# Side-chain replacements in a minibinder against a bacterial enoyl-CoA hydratase/isomerase

Target, a bacterial enoyl-CoA hydratase/isomerase: MITVIHGNCFGGGLQIALGADIRYATPDARLSIMEVKWGLVPDMGITQTLPGLLAADVAKELTFTGRILSGTEAHDLGLVTGTADDPLSRALDLAHEIAAKSPHAVRAAKQLYDETWSGADPAGALLLESKLQVELIGSPNQLEAVHAGMERREPRFTDPD

Starting binder: HLSFYERLRRFLMRFADKIESVESEPVEDLSEIFPGEPIELPPSLENFPDPILVISTDEETGVVNITGIDPRTGAAVRLRIRLR

Predicted complex (target, then binder):
């Protein structure tokens, strides 16, 4: 899932945006982990999203201050994937590029990263890598990807459901 | 198999215990979301069913505005989300 940020993205809004896979912002967007301003902590999945994006000291400084970042600063720190003056157009271009790939492989890769990024179970992560690859090898979309590549044509994928 | 709306709903259900209310309305023209130049949608993206989300927060009310865009059809819905 791809998110686009322009204008303000604060508190719960930012936490929802962090729940997506990829984020684009305008350079002048305003982002904040703002919950401390209201005497609160971020509690909408922040412990599952933020550790993969920011070093702990950066995450603490942003969380303890609630300071507002520009989209450019957010990108420099790793909070967003990129900036663009037209982030919706950038997001649609990325969606087009991803859609040219096997949806089965893309979904398997997403599952792999979503289930393993914490690093809590290295043996389980290695087994999941193997399981997902075994499920992909010889599947209709995997064979199509290989055949289209060898024939130098665009692949025709199906939704694996 | 899953519709655009079901994928959007499943994403938001991850936050359901923090959401007080959701108001929705269709978006007829994507330029209403980004004032300025008209937004051209690509052709249908049959292999990319996931919504593109445009997210903002109203600073005065704290309402989260989410516009979900179906990259396959160009259909869009605006959600106004009040958090607890």
């Amino acid at each position: 899932m791809i998110t686009v940020i322009h204008g303000n993205c604060f508190g719960g809004g930012l936490q929802i945006a962090l729940g997506a896979d990829i984020r684009y912002a305008t350079p002048d967007a305003r982002l904040s982990i703002m919950e401390v301003k209201w005497g609160l902590v971020p509690d909408m999945g922040i412990t599952q999203t933020l550790p993969g994006l920011l070093a702990a000291d950066v995450a603490k400084e942003l969380t303890f201050t609630g300071r507002i970042l520009s989209g450019t600063e957010a990108h420099d720190l790793g909070l967003v994937t990129g900036t663009a003056d037209d982030p919706l157009s950038r997001a649609l271009d990325l969606a087009h590029e991803i859609a040219a790939k096997s949806p089965h492989a893309v979904r398997a890769a997403k599952q792999l990263y979503d289930e393993t990024w914490s690093g809590a179970d290295p043996a389980g992560a290695l087994l999941l890598e193997s399981k997902l690859q075994v499920e992909l090898i010889g599947s209709p979309n995997q064979l199509e990807a290989v055949h289209a590549g060898m024939e130098r044509r665009e692949p025709r994928f199906t939704d694996p459901d | 198999h899953l519709s655009f709306y079901e994928r959007l709903r499943r994403f938001l259900m991850r936050f359901a215990d923090k959401i007080e209310s959701v108001e929705s309305e269709p978006v007829e023209d994507l330029s209403e979301i980004f004032p300025g130049e008209p937004i051209e949608l690509p052709p249908s993206l049959e292999n990319f069913p996931d919504p593109i989300l445009v997210i903002s927060t109203d600073e005065e009310t704290g309402v989260v505005n989410i516009t979900g865009i179906d990259p396959r059809t160009g259909a869009a819905v605006r959600l106004r989300i009040r958090l607890r």

All structures and outcomes described here were computed, and none was measured in an experiment.

## N47Q/I69T

The N47Q/I69T design ranked lower than the starting binder, which served as the reference until a design outranked it. In a binder loop, the longer Gln47 exchanged a hydrogen bond to the backbone of target Ala99 for one to that of Phe157. On the binder's third strand, Thr69 lost isoleucine's contact with target Leu88. That lost nonpolar packing may explain the result, though the replacements were not tested separately.

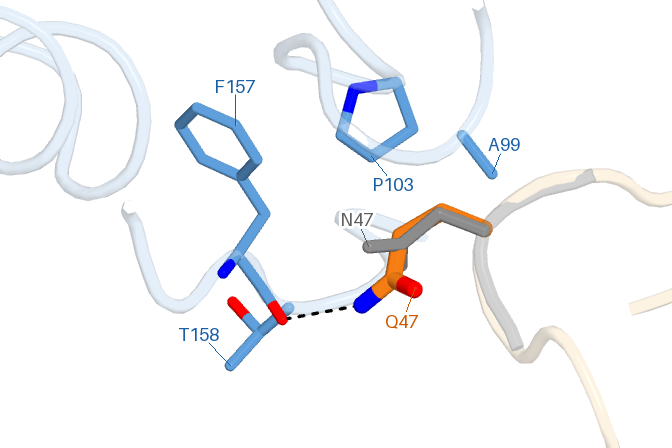
N47Q beside target Ala99, Pro103 and Phe157, with the old side chain gray, the new one orange and target residues blue. Throughout, dashed lines are the polar contacts of just the one model drawn; the description keeps to bonds found in a majority of the models.

## I55M/P71T

With I55M/P71T, predicted affinity was essentially unchanged, and the reference stayed. Met55, on the binder's second strand, covered target Thr3, Ile16 and Ala17 as isoleucine had and added a backbone hydrogen bond to His6. Nearby, binder Thr57 lost its hold on target Phe10, so gains and losses may have cancelled. Loop residue Pro71 had only grazed target Leu92, leaving threonine little to lose.

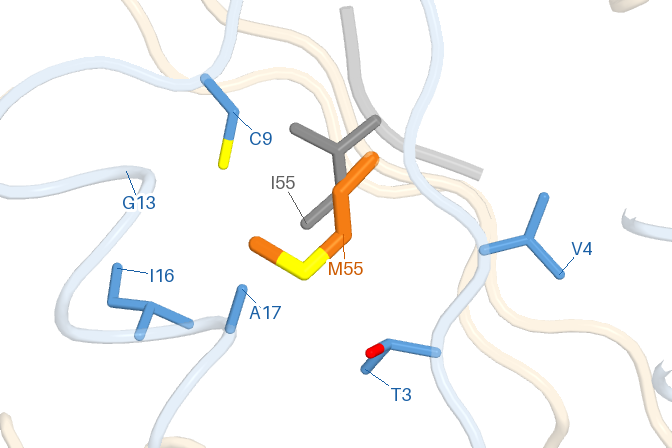
I55M among target Thr3, Val4, Ile16 and Ala17.

## I39H/V64S/I66L

Predicted affinity fell with I39H/V64S/I66L. Binder His39 kept the loop's contact with target Leu88 and added a hydrogen bond to Asp86. On the third strand, Ser64 retained little of valine's packing against target Gly13, while Leu66, like isoleucine, only brushed target Ile16. Glycine leaves its backbone open to close packing, which a small polar serine probably supplied poorly.

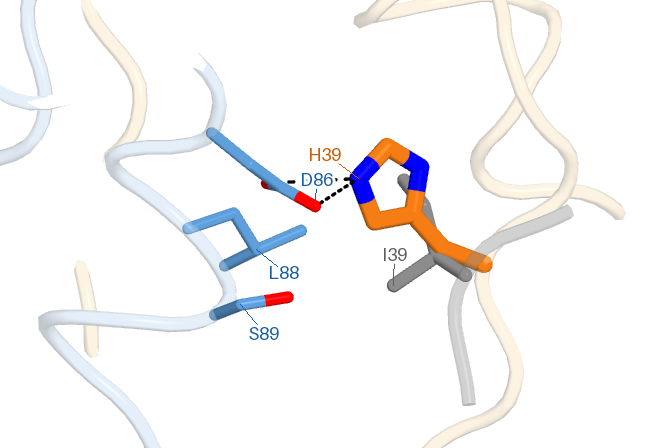
I39H near target Asp86, Leu88 and Ser89.

## F15Y/L53R

F15Y/L53R ranked far lower, and no reliable bound arrangement emerged. In the reference, Phe15 on the binder's helix lay against target Ile16 and Met44, and Leu53 on the second strand lay against target Met1 and Thr3. A hydroxyl or a positive charge could be costly in such largely nonpolar surroundings, but the blame could not be assigned.

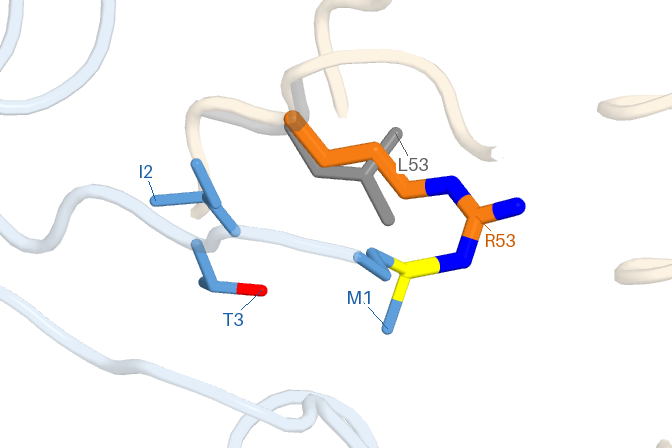
L53R with target Met1, Ile2 and Thr3.

## F48I/P51G/I66M

The F48I/P51G/I66M design ranked below the reference. Binder Phe48 had reached from its loop to target Ile2, Ala95 and Ile98, whereas isoleucine merely skimmed Ala99. Gly51 traded proline's packing on target Met1 for a backbone hydrogen bond with Ile2, and Met66 remained marginal at target Ile16. Losing the ring plausibly mattered, as may the extra flexibility of glycine.

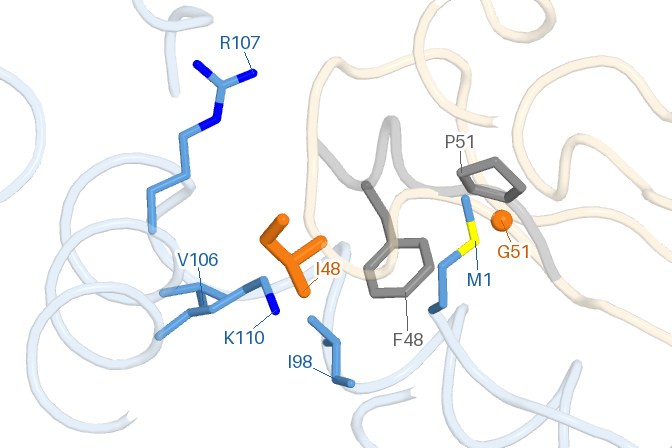
F48I and P51G near target Met1, Ile98 and Val106, with the old binder laid onto the new pose.

## L45A/T57I

L45A/T57I lowered predicted affinity. In the binder's loop, alanine was too short to preserve Leu45's contacts with target Ala95 and His96, and it scarcely reached Ala99. On the second strand, Ile57 still paired with the backbone of target Asn8 and packed against Phe10 and now Gly13. It lacked the hydroxyl, however, and threonine's hydrogen bond to the Phe10 backbone disappeared. Either loss could have contributed.

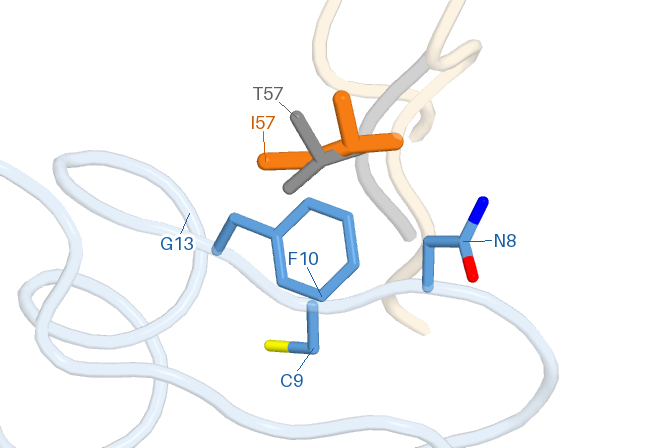
T57I beside target Asn8, Cys9, Phe10 and Gly13.

## I55F/V64E

I55F/V64E also ranked lower. Binder Phe55 made the same contacts with the target as the tolerated Met55 had, while Glu64 kept touching target Gly13 and hydrogen-bonded to its backbone. These contacts did not explain the decline. Crowding by the ring or partial burial of the glutamate's charge remained possibilities.

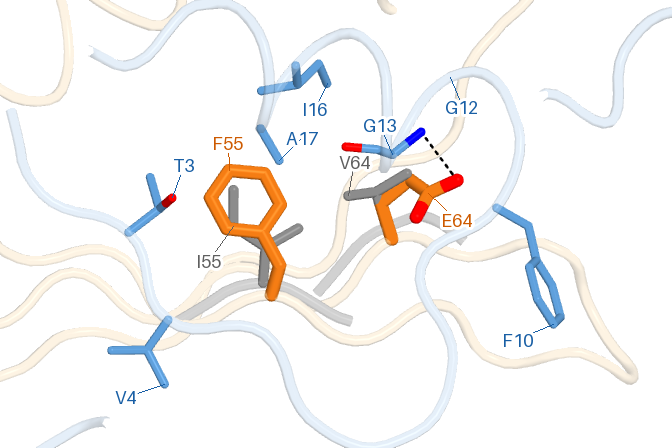
I55F and V64E near target Thr3, Gly13, Ile16 and Ala17.

## K18V/F48L

Predicted affinity dropped with K18V/F48L. Lys18 on the binder's helix had formed a salt bridge with target Asp43, but the short, uncharged valine reached only Met44. Binder Leu48, like Ile48 before it, let go of target Ile2, Ala95 and Ile98, suggesting that being nonpolar was not enough here. Neighboring Asn47 also lost its hydrogen bond to target Ala99.

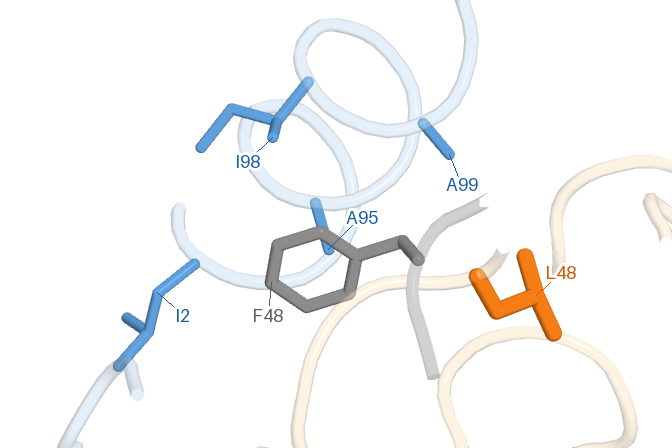
F48L facing target Ile2, Ala95, Ile98 and Ala99.

## H1N/I39Y

H1N/I39Y ranked about level with the reference and was not carried forward. At the binder's terminus, Asn1 touched target Asp159 where histidine had touched Asp161. Tyr39 extended the loop's contact from target Leu88 to Ser89 and Leu92, yet the broader coverage brought the pair no clear advantage.

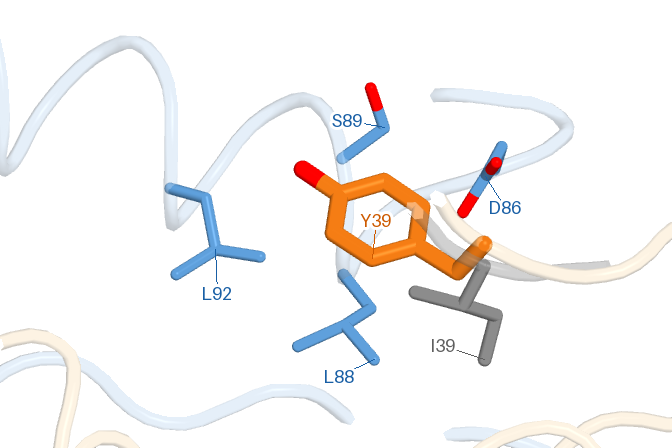
I39Y alongside target Asp86, Leu88, Ser89 and Leu92.

## F15I/E59A

With F15I/E59A, predicted affinity fell. Binder Ile15 still met target Ile16 and Met44, though with a smaller side chain than phenylalanine. In the loop after the second strand, Ala59 still touched target Phe10 but could not keep glutamate's salt bridge to Arg30. The missing charge pair and a looser fit at the helix were both plausible causes.

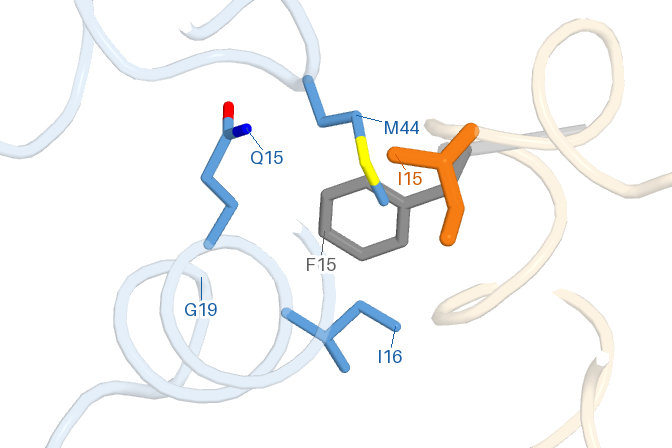
F15I near target Gln15, Ile16, Gly19 and Met44.

## V54Q/L83N

The V54Q/L83N design ranked lower. Gln54 remained against target Val4, placing a polar group in the binder's second strand where valine had suited both the strand and its neighbor. On the fourth strand, Asn83 kept only a trace of leucine's packing on target Gly12 and Met44. Both sites may prefer hydrocarbon to an amide, which is costly to strip of water.

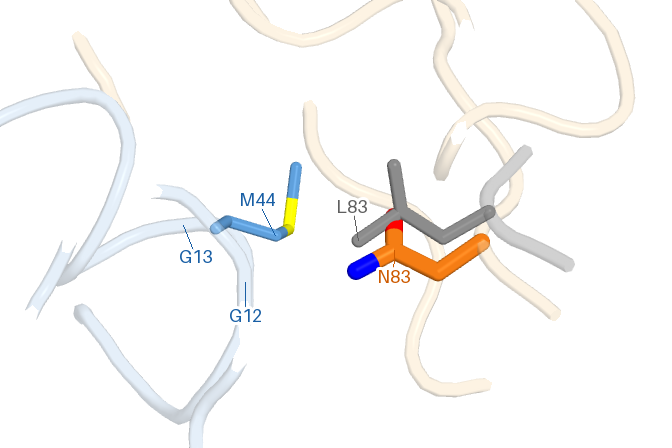
L83N with target Gly12, Gly13 and Met44.

## F34N/E40I

Predicted affinity rose with F34N/E40I, and this design became the reference. Binder Phe34 had rested on target Val4, His6 and Leu88. Asparagine kept the Leu88 contact and hydrogen-bonded to Asp86, while binder Val54 picked up contact with target His6. In the same loop as Asn34, Ile40 made no lasting contact, whereas glutamate had grazed target Leu92. The new hydrogen bond may have helped, as may removing a negative charge from a loop near target Asp86.

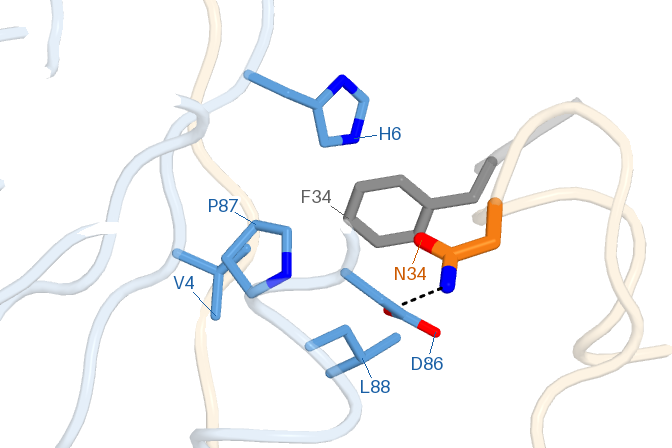
F34N among target Val4, His6, Asp86 and Leu88.

## S44N/F48Y/I69L

S44N/F48Y/I69L ranked higher still and took over as the reference. Binder Tyr48 kept an aromatic ring on target Ala95 and Ile98, though it gave up Ile2 and Ala99. Beside it, binder Asn47 shifted its hydrogen bond from the backbone of target Ala99 to that of Phe157.

Binder Asn44 lightly touched target Ala99, where serine had made no stable contact. Leu69 only brushed target Leu88 and Leu92, loosening isoleucine's contact with Leu88 but remaining nonpolar. The loop may have settled more favorably, though no single replacement could be credited.

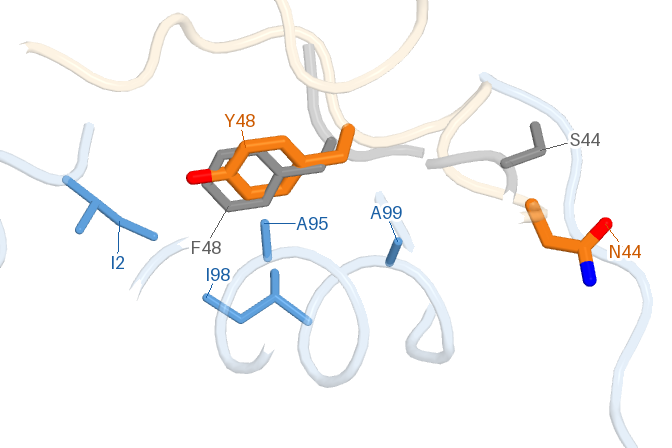
F48Y and S44N near target Ile2, Ala95, Ile98 and Ala99.

## K18V/P42K

K18V/P42K ranked below the new reference. Binder Val18 again lost the salt bridge to target Asp43. Lys42 formed another with target Asp93 and stayed on His96, but proline's contact with Leu92 vanished, as did that of neighboring binder Leu41. The new charge pair apparently did not offset these losses, perhaps partly because proline had stiffened the loop.

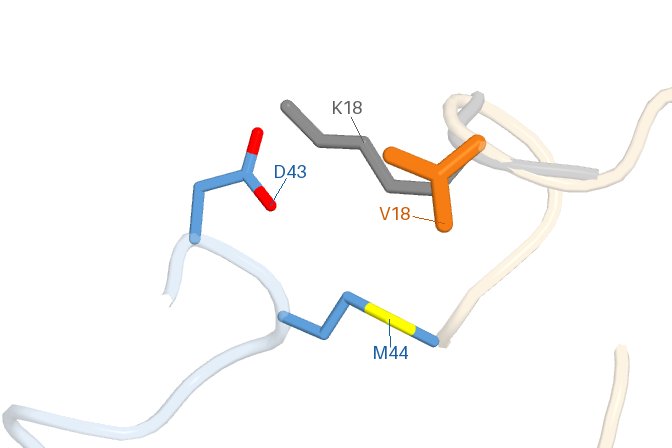
K18V opposite target Asp43 and Met44.

## K18R/Y48M

Predicted affinity declined with K18R/Y48M. Binder Arg18 preserved both the salt bridge to target Asp43 and the packing on Met44. Met48, however, found no steady partner in place of target Ala95 and Ile98, and binder Leu41 and Pro42 came away from target Leu92. The missing ring was the likelier cause.

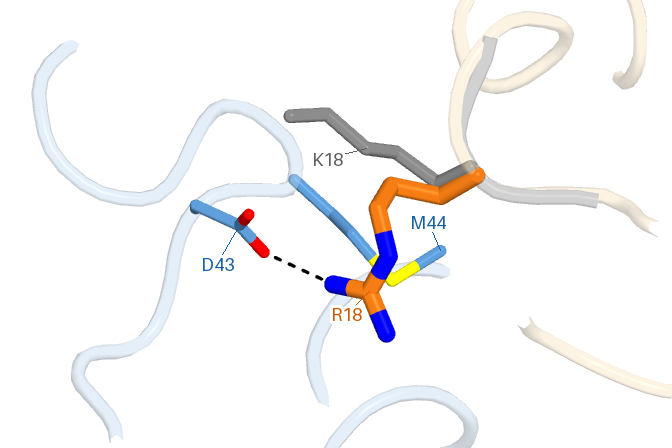
K18R beside target Asp43 and Met44.

## Y48D/L53I

Y48D/L53I ranked lower as well. Binder Asp48 abandoned the nonpolar patch and sat near target Asp159, where like charges would repel. The preceding loop also lost packing on target Leu92 and His96. Binder Ile53 retained its backbone pairing with target Ile2 and Val4 and its contact with Met1, but lost Thr3. Both replacements may have hurt.

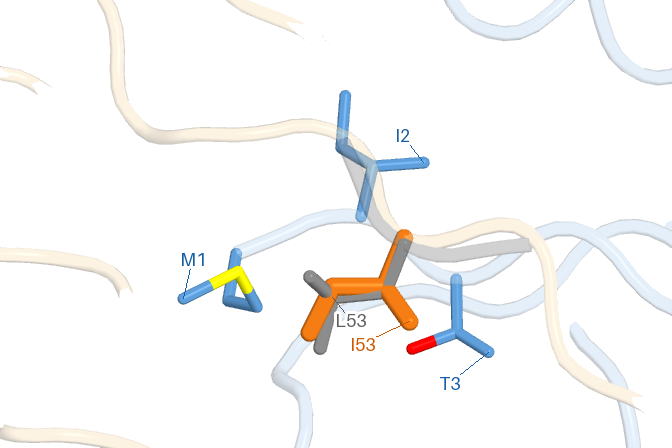
L53I against target Met1, Ile2 and Thr3.

## F4W/E37K

F4W/E37K raised predicted affinity and became the reference. In the binder's loop, Glu37 had hardly touched target Asp86, whereas lysine packed against it. No salt bridge appeared, but swapping a negative charge for a positive one probably suited this acidic spot. Binder Ile33 also gained a backbone hydrogen bond to target His6. Position 4 on the helix made no stable target contact before or after, so any effect of tryptophan was presumably indirect.

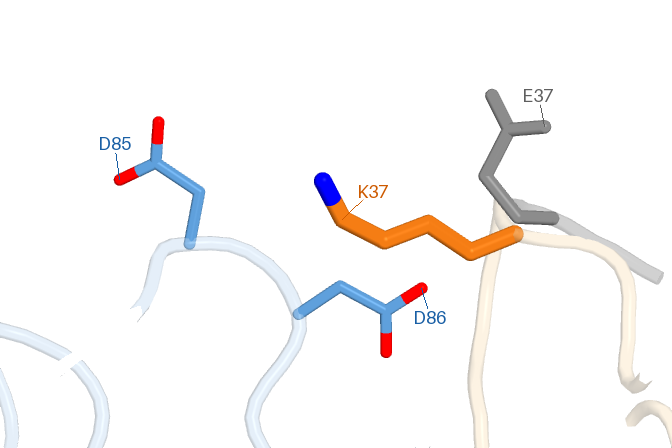
E37K near target Asp85 and Asp86.

## K18R/L45V

K18R/L45V left predicted affinity about the same, and the reference was kept. Binder Arg18 again maintained the salt bridge with target Asp43, and Val45 retained leucine's contact with target His96 while adding Ala99. Both conservative replacements seemed tolerable, which strengthened the suspicion that Y48M had caused the decline in K18R/Y48M.

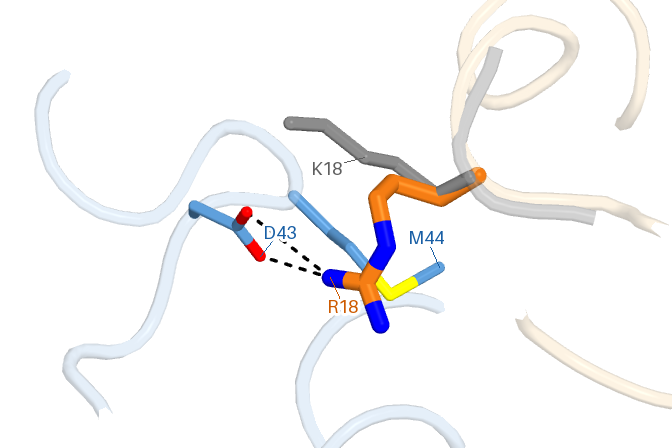
K18R with target Asp43 and Met44.

## The resulting binder

The best design carried F4W/F34N/E37K/E40I/S44N/F48Y/I69L. It ranked far higher than the starting binder, with a confidently predicted interface.

Final binder: HLSWYERLRRFLMRFADKIESVESEPVEDLSEINPGKPIILPPNLENYPDPILVISTDEETGVVNITGLDPRTGAAVRLRIRLR

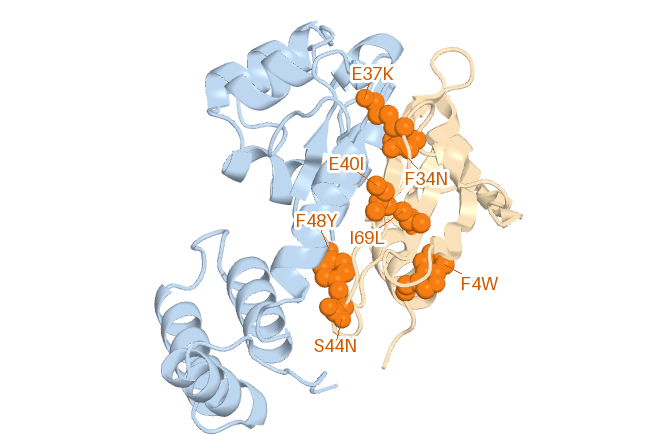
The whole final complex, with the target pale blue, the binder pale orange and side chains that differ from the start as orange spheres.

## What the predictions favor against this target

The predictions favored a binder strand paired with the backbone of target Ile2, Val4 and Asn8. Along it, binder positions 52 to 55 carried nonpolar side chains, and Thr57 supplied a hydrogen bond to target Phe10. Binder Phe11, Phe15, Val64 and Leu83 covered the surface around target Gly12, Gly13, Ile16 and Met44.

The clearest preference was for an aromatic ring at binder position 48, over target Ala95 and Ile98. Every design with a non-aromatic residue there ranked lower, although each carried other replacements too. Nearby, Pro42 and a branched nonpolar residue at position 45 suited target Leu92 and His96.

Charge and polarity were favored where the target offered a partner: lysine or arginine at binder position 18 for target Asp43, Glu59 for target Arg30, and Asn34 and Lys37 beside target Asp86.

The predictions argued against breaking those salt bridges, placing acidic side chains near target Asp86 or Asp159, and putting polar groups at binder positions 15, 53, 54, 64 and 83. A new hydrogen bond or salt bridge seldom raised predicted affinity when existing nonpolar packing was lost along with it.